Researcher: The target is a polymerase beta nucleotidyltransferase domain-containing protein from unclassified Deltaproteobacteria.

Target sequence: MDAMKDRFISPETRRSIADMARKRGLSLVVLFGSVAANAARPDSDIDIAVKFGDGDSGLPRILEVQEEISGLFQGREVDLSVLDRADPLFMKKIAEQCEFLYAEPGEAAAFLLTAFRRYQDHRKYLDMEREFAADYVKRIAS

Starting nanobody, numbered sequentially: DVQLVESGGGLVQPGGSLRLSCAASESGFSGYRMAWYRQGPGEQRELVAVILSGDQTFYADSVKGRFTISRDNAKNMVYLLMSNLRPEDTAVYYCNRFLDEPWGQGTQVTVSS

Predicted starting complex, target first:
């Protein structure tokens, strides 16, 4: 276990997150961003992404999760994201530097596989945009 | 500034074993998420295995129970131990940081009787 991450997420807090995930029907709880990357400042937000096991990410459920998880971090700001609707670039951002705080069997592997597949598919589109932007810059500079 | 070099591929019979190696040039490489990918003839590149900075490991269903990803942070090495190989495991295997670019040349694994 990474010592820097322990300063932000104690073993007791990890257990509480797992209990919340089971109670709220979350199949995945992911820490990402600066805390996961060991780059957090003392005032850094805690970035958490969640996935609902039944795919129902309605606002009432999101708000319940937001309230409960914020209480686990004793006043630290928690930025909550919902994986169910993440676009490919955001999913990539999460997957690149993440730690799984809770995962039902197979869910962590499925998330990583999906992040790779969506990024691979999206790369073709990004390559086209990069070529277009480079050509546009050339035309404006001339 | 990380150079990654894959090695250990070859021709092997079904049921055989092979260990792939990935050497990284940077001593500060610990803490990165590393992955093995593969691309078979005429197929898209697929994720095979991931090892996170905390050494949690994840595998594609097609290789689960047969392949093992591991690493040696002191030597800046990542390994893929492949057991009980099947013809469908024939591919070029690539090592990289998870979701990172660019790709190396890879190492060819051919499983054929």
């Amino acid at each position: 276990m990474d010592a820097m991450k322990d300063r932000f997420i104690s073993p007791e807090t990890r257990r509480s997150i797992a209990d919340m995930a089971r109670k709220r029907g979350l199949s995945l709880v992911v820490l990402f961003g600066s805390v996961a990357a060991n780059a957090a400042r003392p005032d850094s937000d805690i970035d958490i992404a969640v996935k609902f096991g039944d795919g129902d990410s309605g606002l009432p459920r999101i708000l319940e999760v937001q309230e409960e998880i914020s209480g686990l971090f004793q006043g630290r700001e928690v930025d909550l994201s919902v994986l169910d609707r993440a676009d490919p670039l955001f999913m990539k951002k999460i997957a690149e530097q993440c730690e799984f705080l809770y995962a039902e069997p197979g869910e962590a592997a499925a998330f990583l596989l999906t992040a790779f597949r969506r990024y691979q598919d999206h790369r073709k589109y990004l390559d086209m945009e990069r070529e277009f932007a480079a050509d546009y810059v050339k035309r404006i500079a001339s | 500034d990380v150079q990654l070099v894959e090695s250990g591929g070859g021709l092997v019979q079904p049921g055989g074993s092979l260990r792939l190696s990935c050497a990284a040039s940077e001593s500060g490489f610990s803490g990165y998420r590393m992955a093995w990918y593969r691309q078979g003839p005429g197929e898209q590149r697929e994720l095979v295995a991931v090892i996170l900075s905390g050494d949690q490991t994840f595998y594609a269903d097609s290789v689960k129970g047969r392949f093992t990803i591991s690493r040696d942070n002191a030597k800046n090495m990542v390994y893929l131990l492949m057991s009980n190989l099947r013809p469908e495991d024939t591919a070029v295997y690539y090592c990289n940081r998870f979701l990172d670019e660019p790709w190396g040349q890879g190492t060819q694994v051919t499983v054929s009787s």

Modeller: Every structure and binding outcome here is a prediction, and nothing has been measured.

Researcher: The first round changes the binder's L to G at position 99, in CDR3. The leucine lies against target K92, E96, A115, F116 and Y119. What happens?

Modeller: This is predicted to be advantageous and becomes the baseline. The pose shifts, the glycine backbone hydrogen-bonds to target Q120, and binder G31 and Y32 reach target Q97. The gain may come from that repositioning rather than any inherent drawback of leucine.

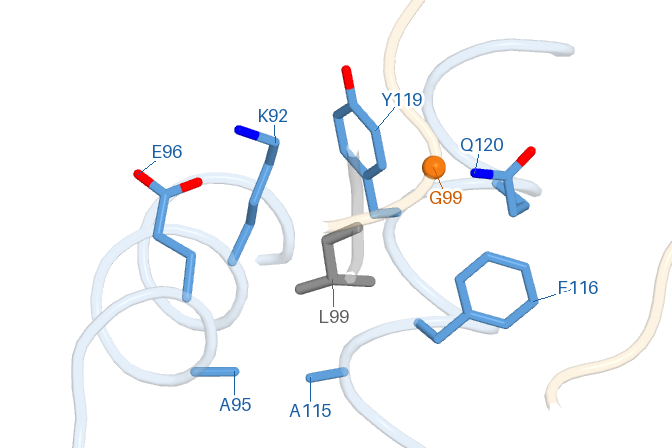
L to G at position 99 near target F116 and Q120, with the old side chain gray, the new orange and target residues blue. Only one of the repeated predictions is pictured each time, with dashes for its possible hydrogen bonds; the discussion ignores those that don't recur across predictions.

Researcher: What about G to P at position 99, where the backbone bonds to target Q120?

Modeller: That is predicted to be severely damaging, leaving no reliable pose. Proline stiffens the backbone and lacks an amide hydrogen, which this loop arrangement may not accommodate.

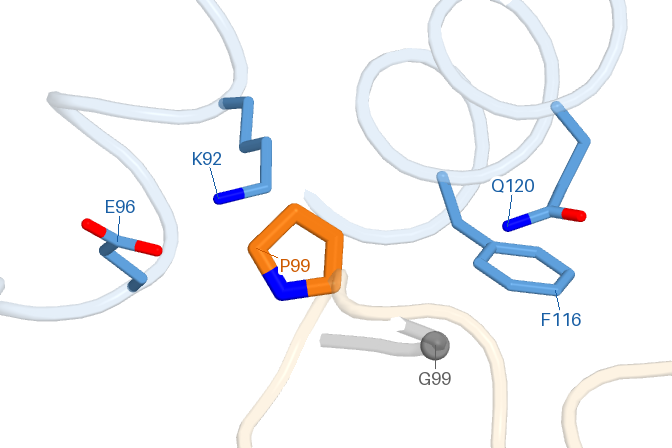
G to P at position 99, overlaid on the earlier pose near target K92 and Q120.

Researcher: Next come Y to D at position 32, in CDR1, and F to M at position 58, in CDR2. The tyrosine touches target Q97, and the phenylalanine target F100, A108, A109 and L112.

Modeller: The pair is predicted to be very damaging, with no dependable placement. Two aromatic contacts go at once, so neither edit can be singled out.

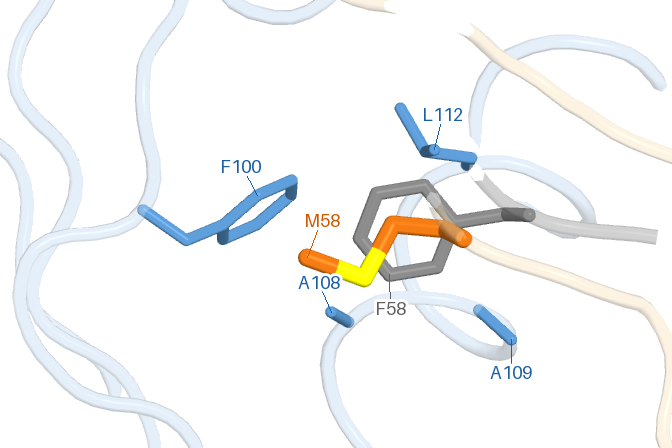
F to M at position 58 beside target F100, A108, A109 and L112.

Researcher: And L to Y at position 52 with F to L at position 98? The leucine meets target C98 and F100; the phenylalanine meets target K92, A95, E96, A115, F116 and Y119.

Modeller: Together they are predicted to be highly damaging, and the pose becomes uncertain. Tyrosine might crowd its site, or leucine might underfill the other.

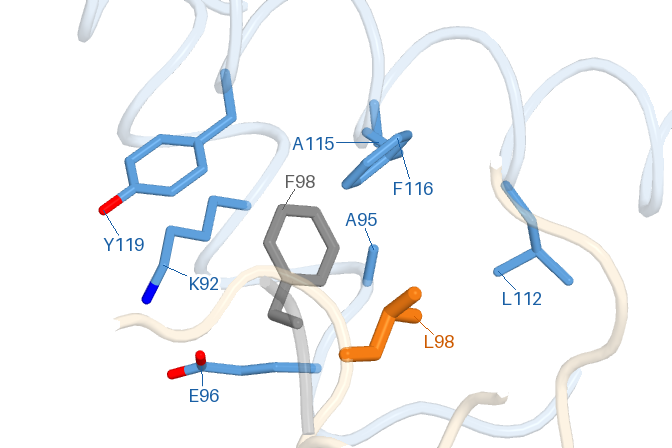
F to L at position 98, overlaid on the earlier pose near target A95 and F116.

Researcher: How about G to P at position 54, a CDR2 residue that only grazes target K5?

Modeller: It is predicted to be damaging. Proline makes no lasting contact. Binder L47 gains target L112, but binder S53 loses its bond to target A36, and binder D100 leaves target Y119. The loop may need glycine's flexibility.

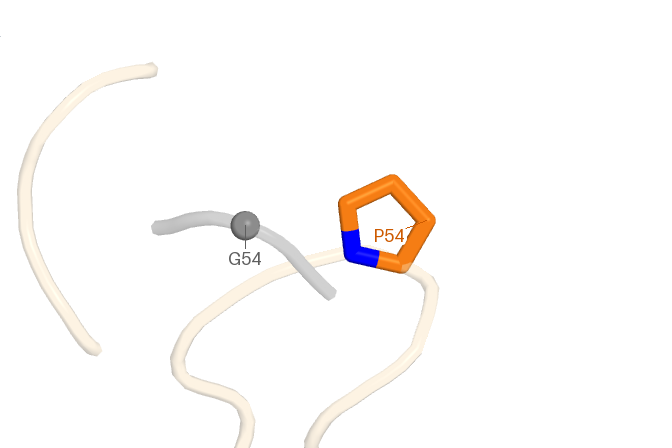
G to P at position 54, with the old binder overlaid on the new pose.

Researcher: Now Q to I at position 56. The glutamine rests on target E99 and F100 and hydrogen-bonds to the latter's backbone.

Modeller: The edit is predicted to be strongly damaging, and no convincing pose emerges. Isoleucine's side chain cannot make that bond, which probably anchors CDR2 to the target strand.

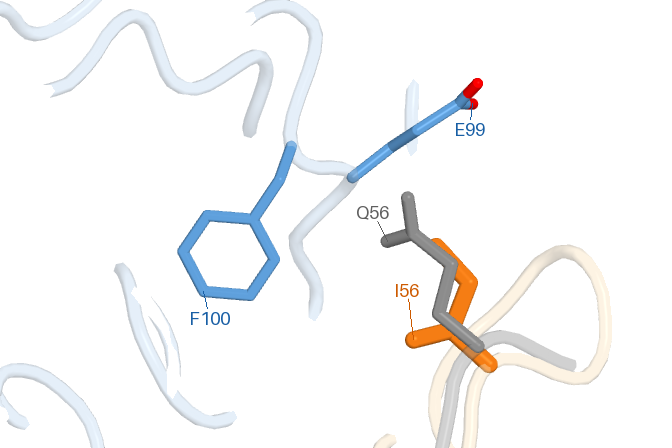
Q to I at position 56 beside target E99 and F100.

Researcher: Serine 53 hydrogen-bonds to the backbone of target A36. What does S to T at position 53 do?

Modeller: It is predicted to be advantageous and joins the baseline. Threonine keeps that bond and adds one to the backbone of target C98. Its methyl group may help orient the hydroxyl.

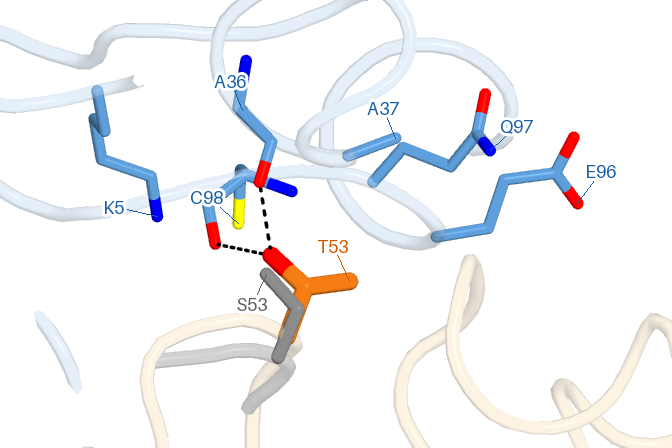
S to T at position 53 near target A36 and C98.

Researcher: Then R to N at position 33, with G to L at position 99. The arginine touches target E96 and bonds to it backbone to backbone; the glycine bonds to target Q120.

Modeller: This combination is predicted to be highly advantageous, and both edits carry forward. Asparagine keeps the E96 contacts and adds a hydrogen bond to target A95's backbone. Leucine covers target K92, A115, F116 and Y119, binder F98 trades some contacts for target L112, and binder E101 bonds to target Y119. A short polar group and restored hydrophobic packing plausibly both help, but their shares cannot be separated.

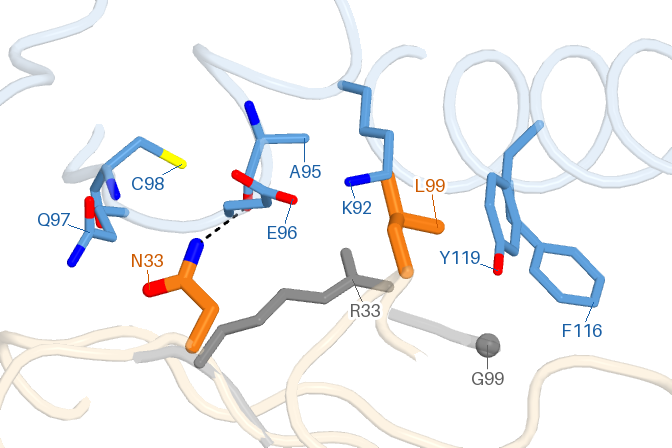
R to N at position 33 and G to L at position 99, near target A95, E96 and F116.

Researcher: What of G to S at position 31 plus Y to D at position 32? The glycine backbone bonds to target Q97, which the tyrosine also touches.

Modeller: These are predicted to be damaging, although serine keeps the bond and reaches target A37, and aspartate hydrogen-bonds to target Q97. The contacts don't explain the loss, though an acid near target E96 might be unfavorable.

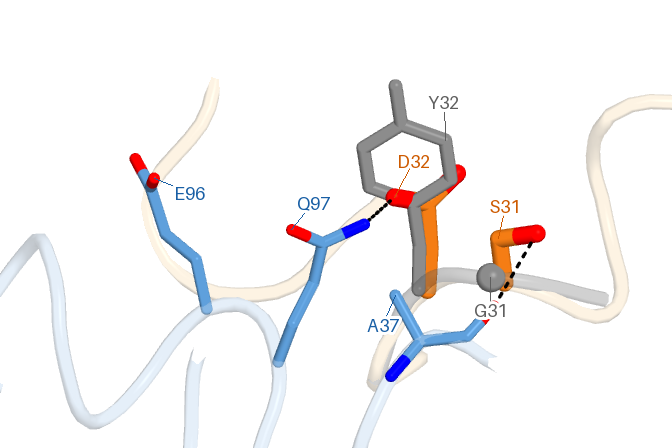
G to S at position 31 and Y to D at position 32, near target A37, E96 and Q97.

Researcher: Take L to R at position 99, where leucine sits against target K92, A115, F116 and Y119.

Modeller: Arginine is predicted to be very damaging, with no trustworthy pose. It likely brings a positive charge onto a largely hydrophobic patch next to target K92.

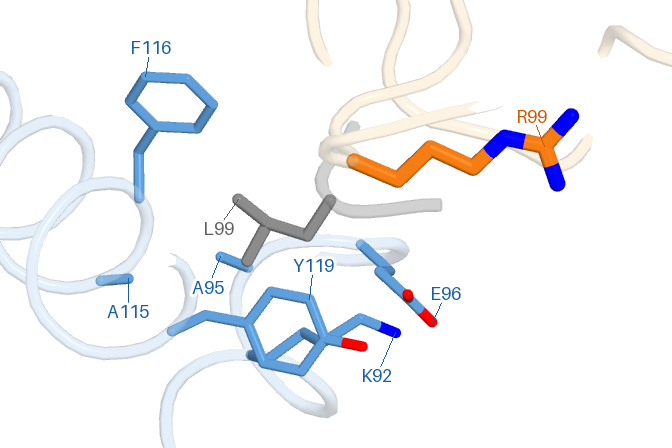
L to R at position 99 near target K92, F116 and Y119.

Researcher: And L to E at position 99, against those same residues?

Modeller: That too is predicted to be severely damaging. Glutamate touches target K92, F116 and Y119 and bonds to F116's backbone, but loses A115, while binder E101 loses its bond to Y119. The patch seems to disfavor either charge.

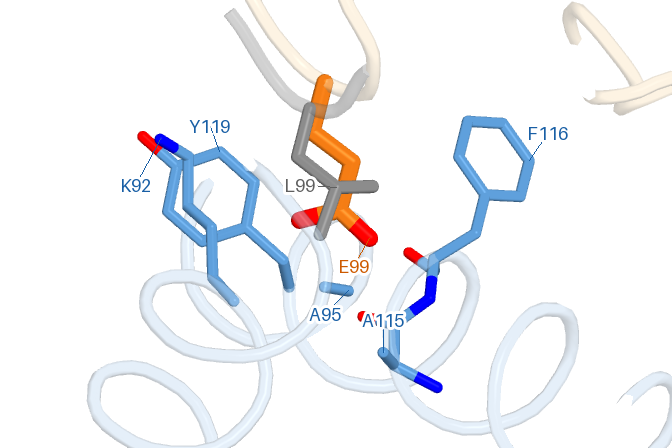
L to E at position 99 near target K92, A115, F116 and Y119.

Researcher: What about S to H at position 30, which just brushes target N38?

Modeller: Histidine is predicted to be tolerated, so the baseline stands. It makes no consistent contact, suggesting this position is peripheral.

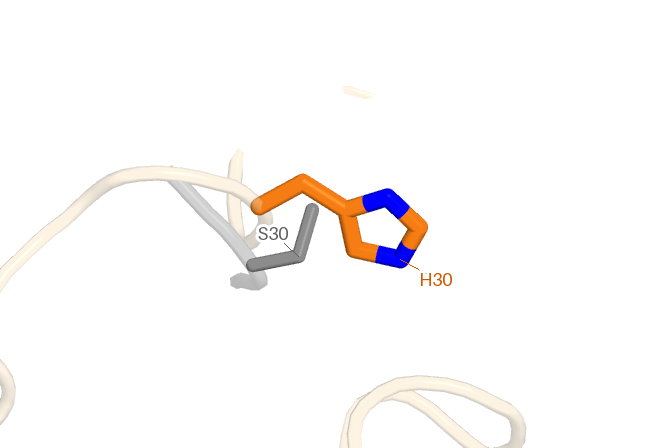
Close-up of S to H at position 30.

Researcher: Next is N to L at position 33. The asparagine bonds to the backbones of target A95 and E96.

Modeller: This is predicted to be damaging. Leucine keeps the backbone bond to E96 and contacts target A95, Q97 and C98, but the bond to A95 goes, and binder L52 loses target L112. Extra packing apparently cannot replace that polar link.

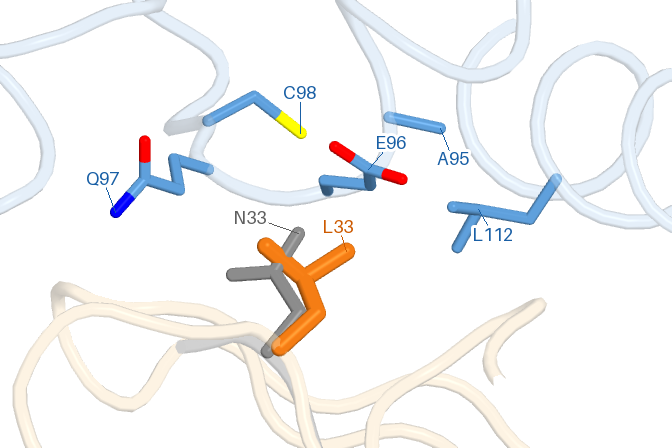
N to L at position 33 beside target A95, E96, Q97 and C98.

Researcher: How does Y to N at position 32 fare, given the ring's contact with target Q97?

Modeller: It is predicted to be tolerated, without displacing the baseline. Asparagine only skims target E96 and Q97, so the ring seems dispensable.

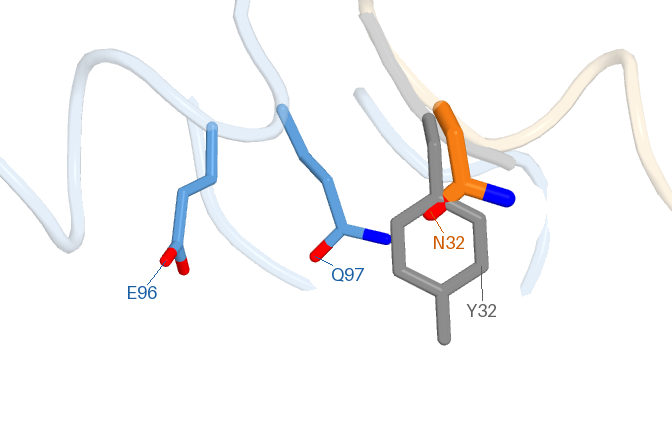
Y to N at position 32 near target E96 and Q97.

Researcher: And F to L at position 58, where the ring spans target F100, A108, A109 and L112?

Modeller: The swap is predicted to be damaging. Leucine loses target F100 while keeping the others, and binder L52 loses target L112. Bridging strand and helix probably takes the larger ring.

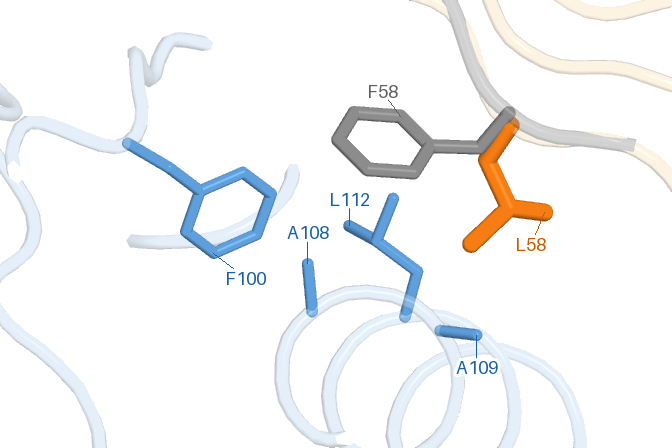
F to L at position 58 beside target F100, A108, A109 and L112.

Researcher: Now T to R at position 53. In this baseline, threonine touches target A36 and hydrogen-bonds to its backbone and to target K5.

Modeller: Arginine is predicted to be damaging. It keeps the A36 bond and forms a salt bridge with target D2, but approaches the positive K5, and binder L52 loses target L112. Repulsion and bulk may outweigh the salt bridge.

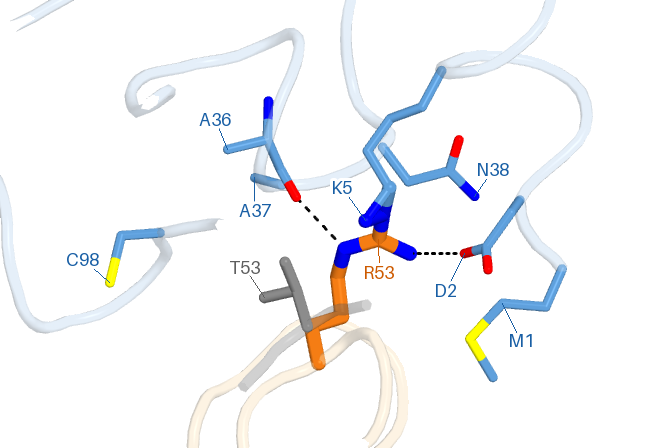
T to R at position 53 near target D2, K5 and A36.

Researcher: What about T to I at position 53 with L to P at position 99? The threonine bonds to target K5 and A36; the leucine covers target K92, A115, F116 and Y119.

Modeller: The pair is predicted to be damaging. Isoleucine touches target A37 and Q97 without either hydrogen bond, and proline retains only K92 and F116. Binder D100 gains a salt bridge to target K92 but nears the acidic target E96, and binder E101 loses its bond to target Y119. Either edit could be responsible.

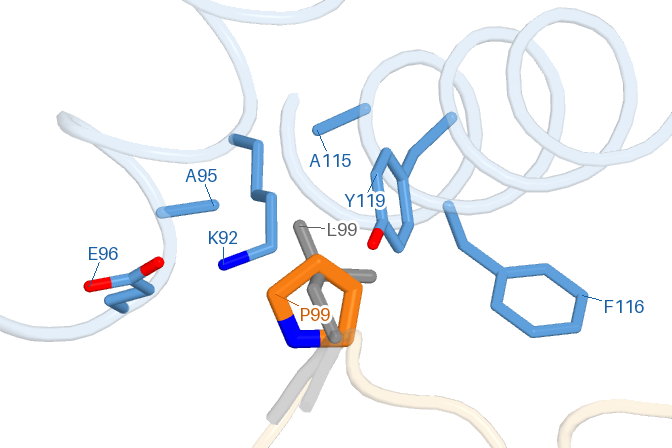
L to P at position 99 near target K92, A115, F116 and Y119.

Researcher: And Y to F at position 32, against target Q97?

Modeller: That is predicted to be tolerated, and the baseline stays. Phenylalanine makes the same contact, so the hydroxyl appears unnecessary.

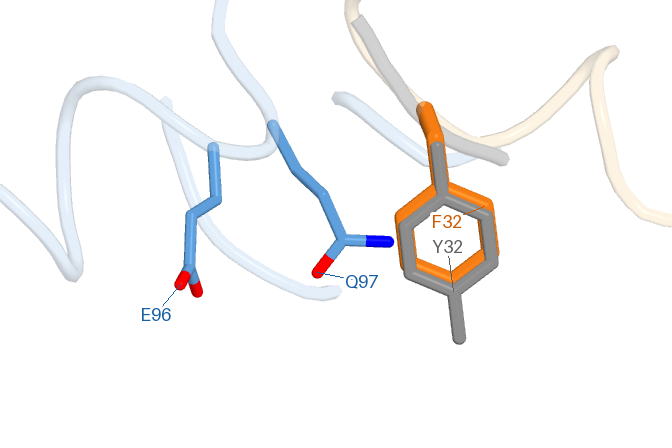
Y to F at position 32 near target E96 and Q97.

Researcher: Which design is best overall?

Modeller: The one with R to N at position 33 and S to T at position 53, and leucine back at 99. It is predicted to be far better than the start, with a confidently modelled interface.

Final sequence: DVQLVESGGGLVQPGGSLRLSCAASESGFSGYNMAWYRQGPGEQRELVAVILTGDQTFYADSVKGRFTISRDNAKNMVYLLMSNLRPEDTAVYYCNRFLDEPWGQGTQVTVSS

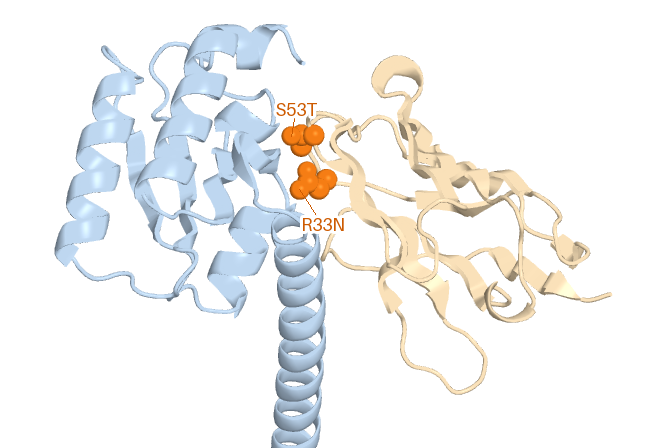
The final complex, target pale blue and binder pale orange, with side chains differing from the start as orange spheres.

Researcher: So what does this target want from a binder?

Modeller: The predictions favor hydrophobic cover for target F100, L112, F116 and Y119, supplied by binder Y37, L47, V50, L52, F58, F98 and L99, with an aromatic ring at 58. Binder E101 borders this patch, pairing with target R123.

They also favor neutral polar side chains that bond to the target's backbone: binder N33 to target A95, binder T53 to target A36, and binder Q56 to target F100. Binder position 30 accepts histidine, and 32 accepts asparagine or phenylalanine.

They disfavor charge at binder position 99, proline at 54 or 99, arginine at 53, and purely hydrophobic replacements for the polar anchors.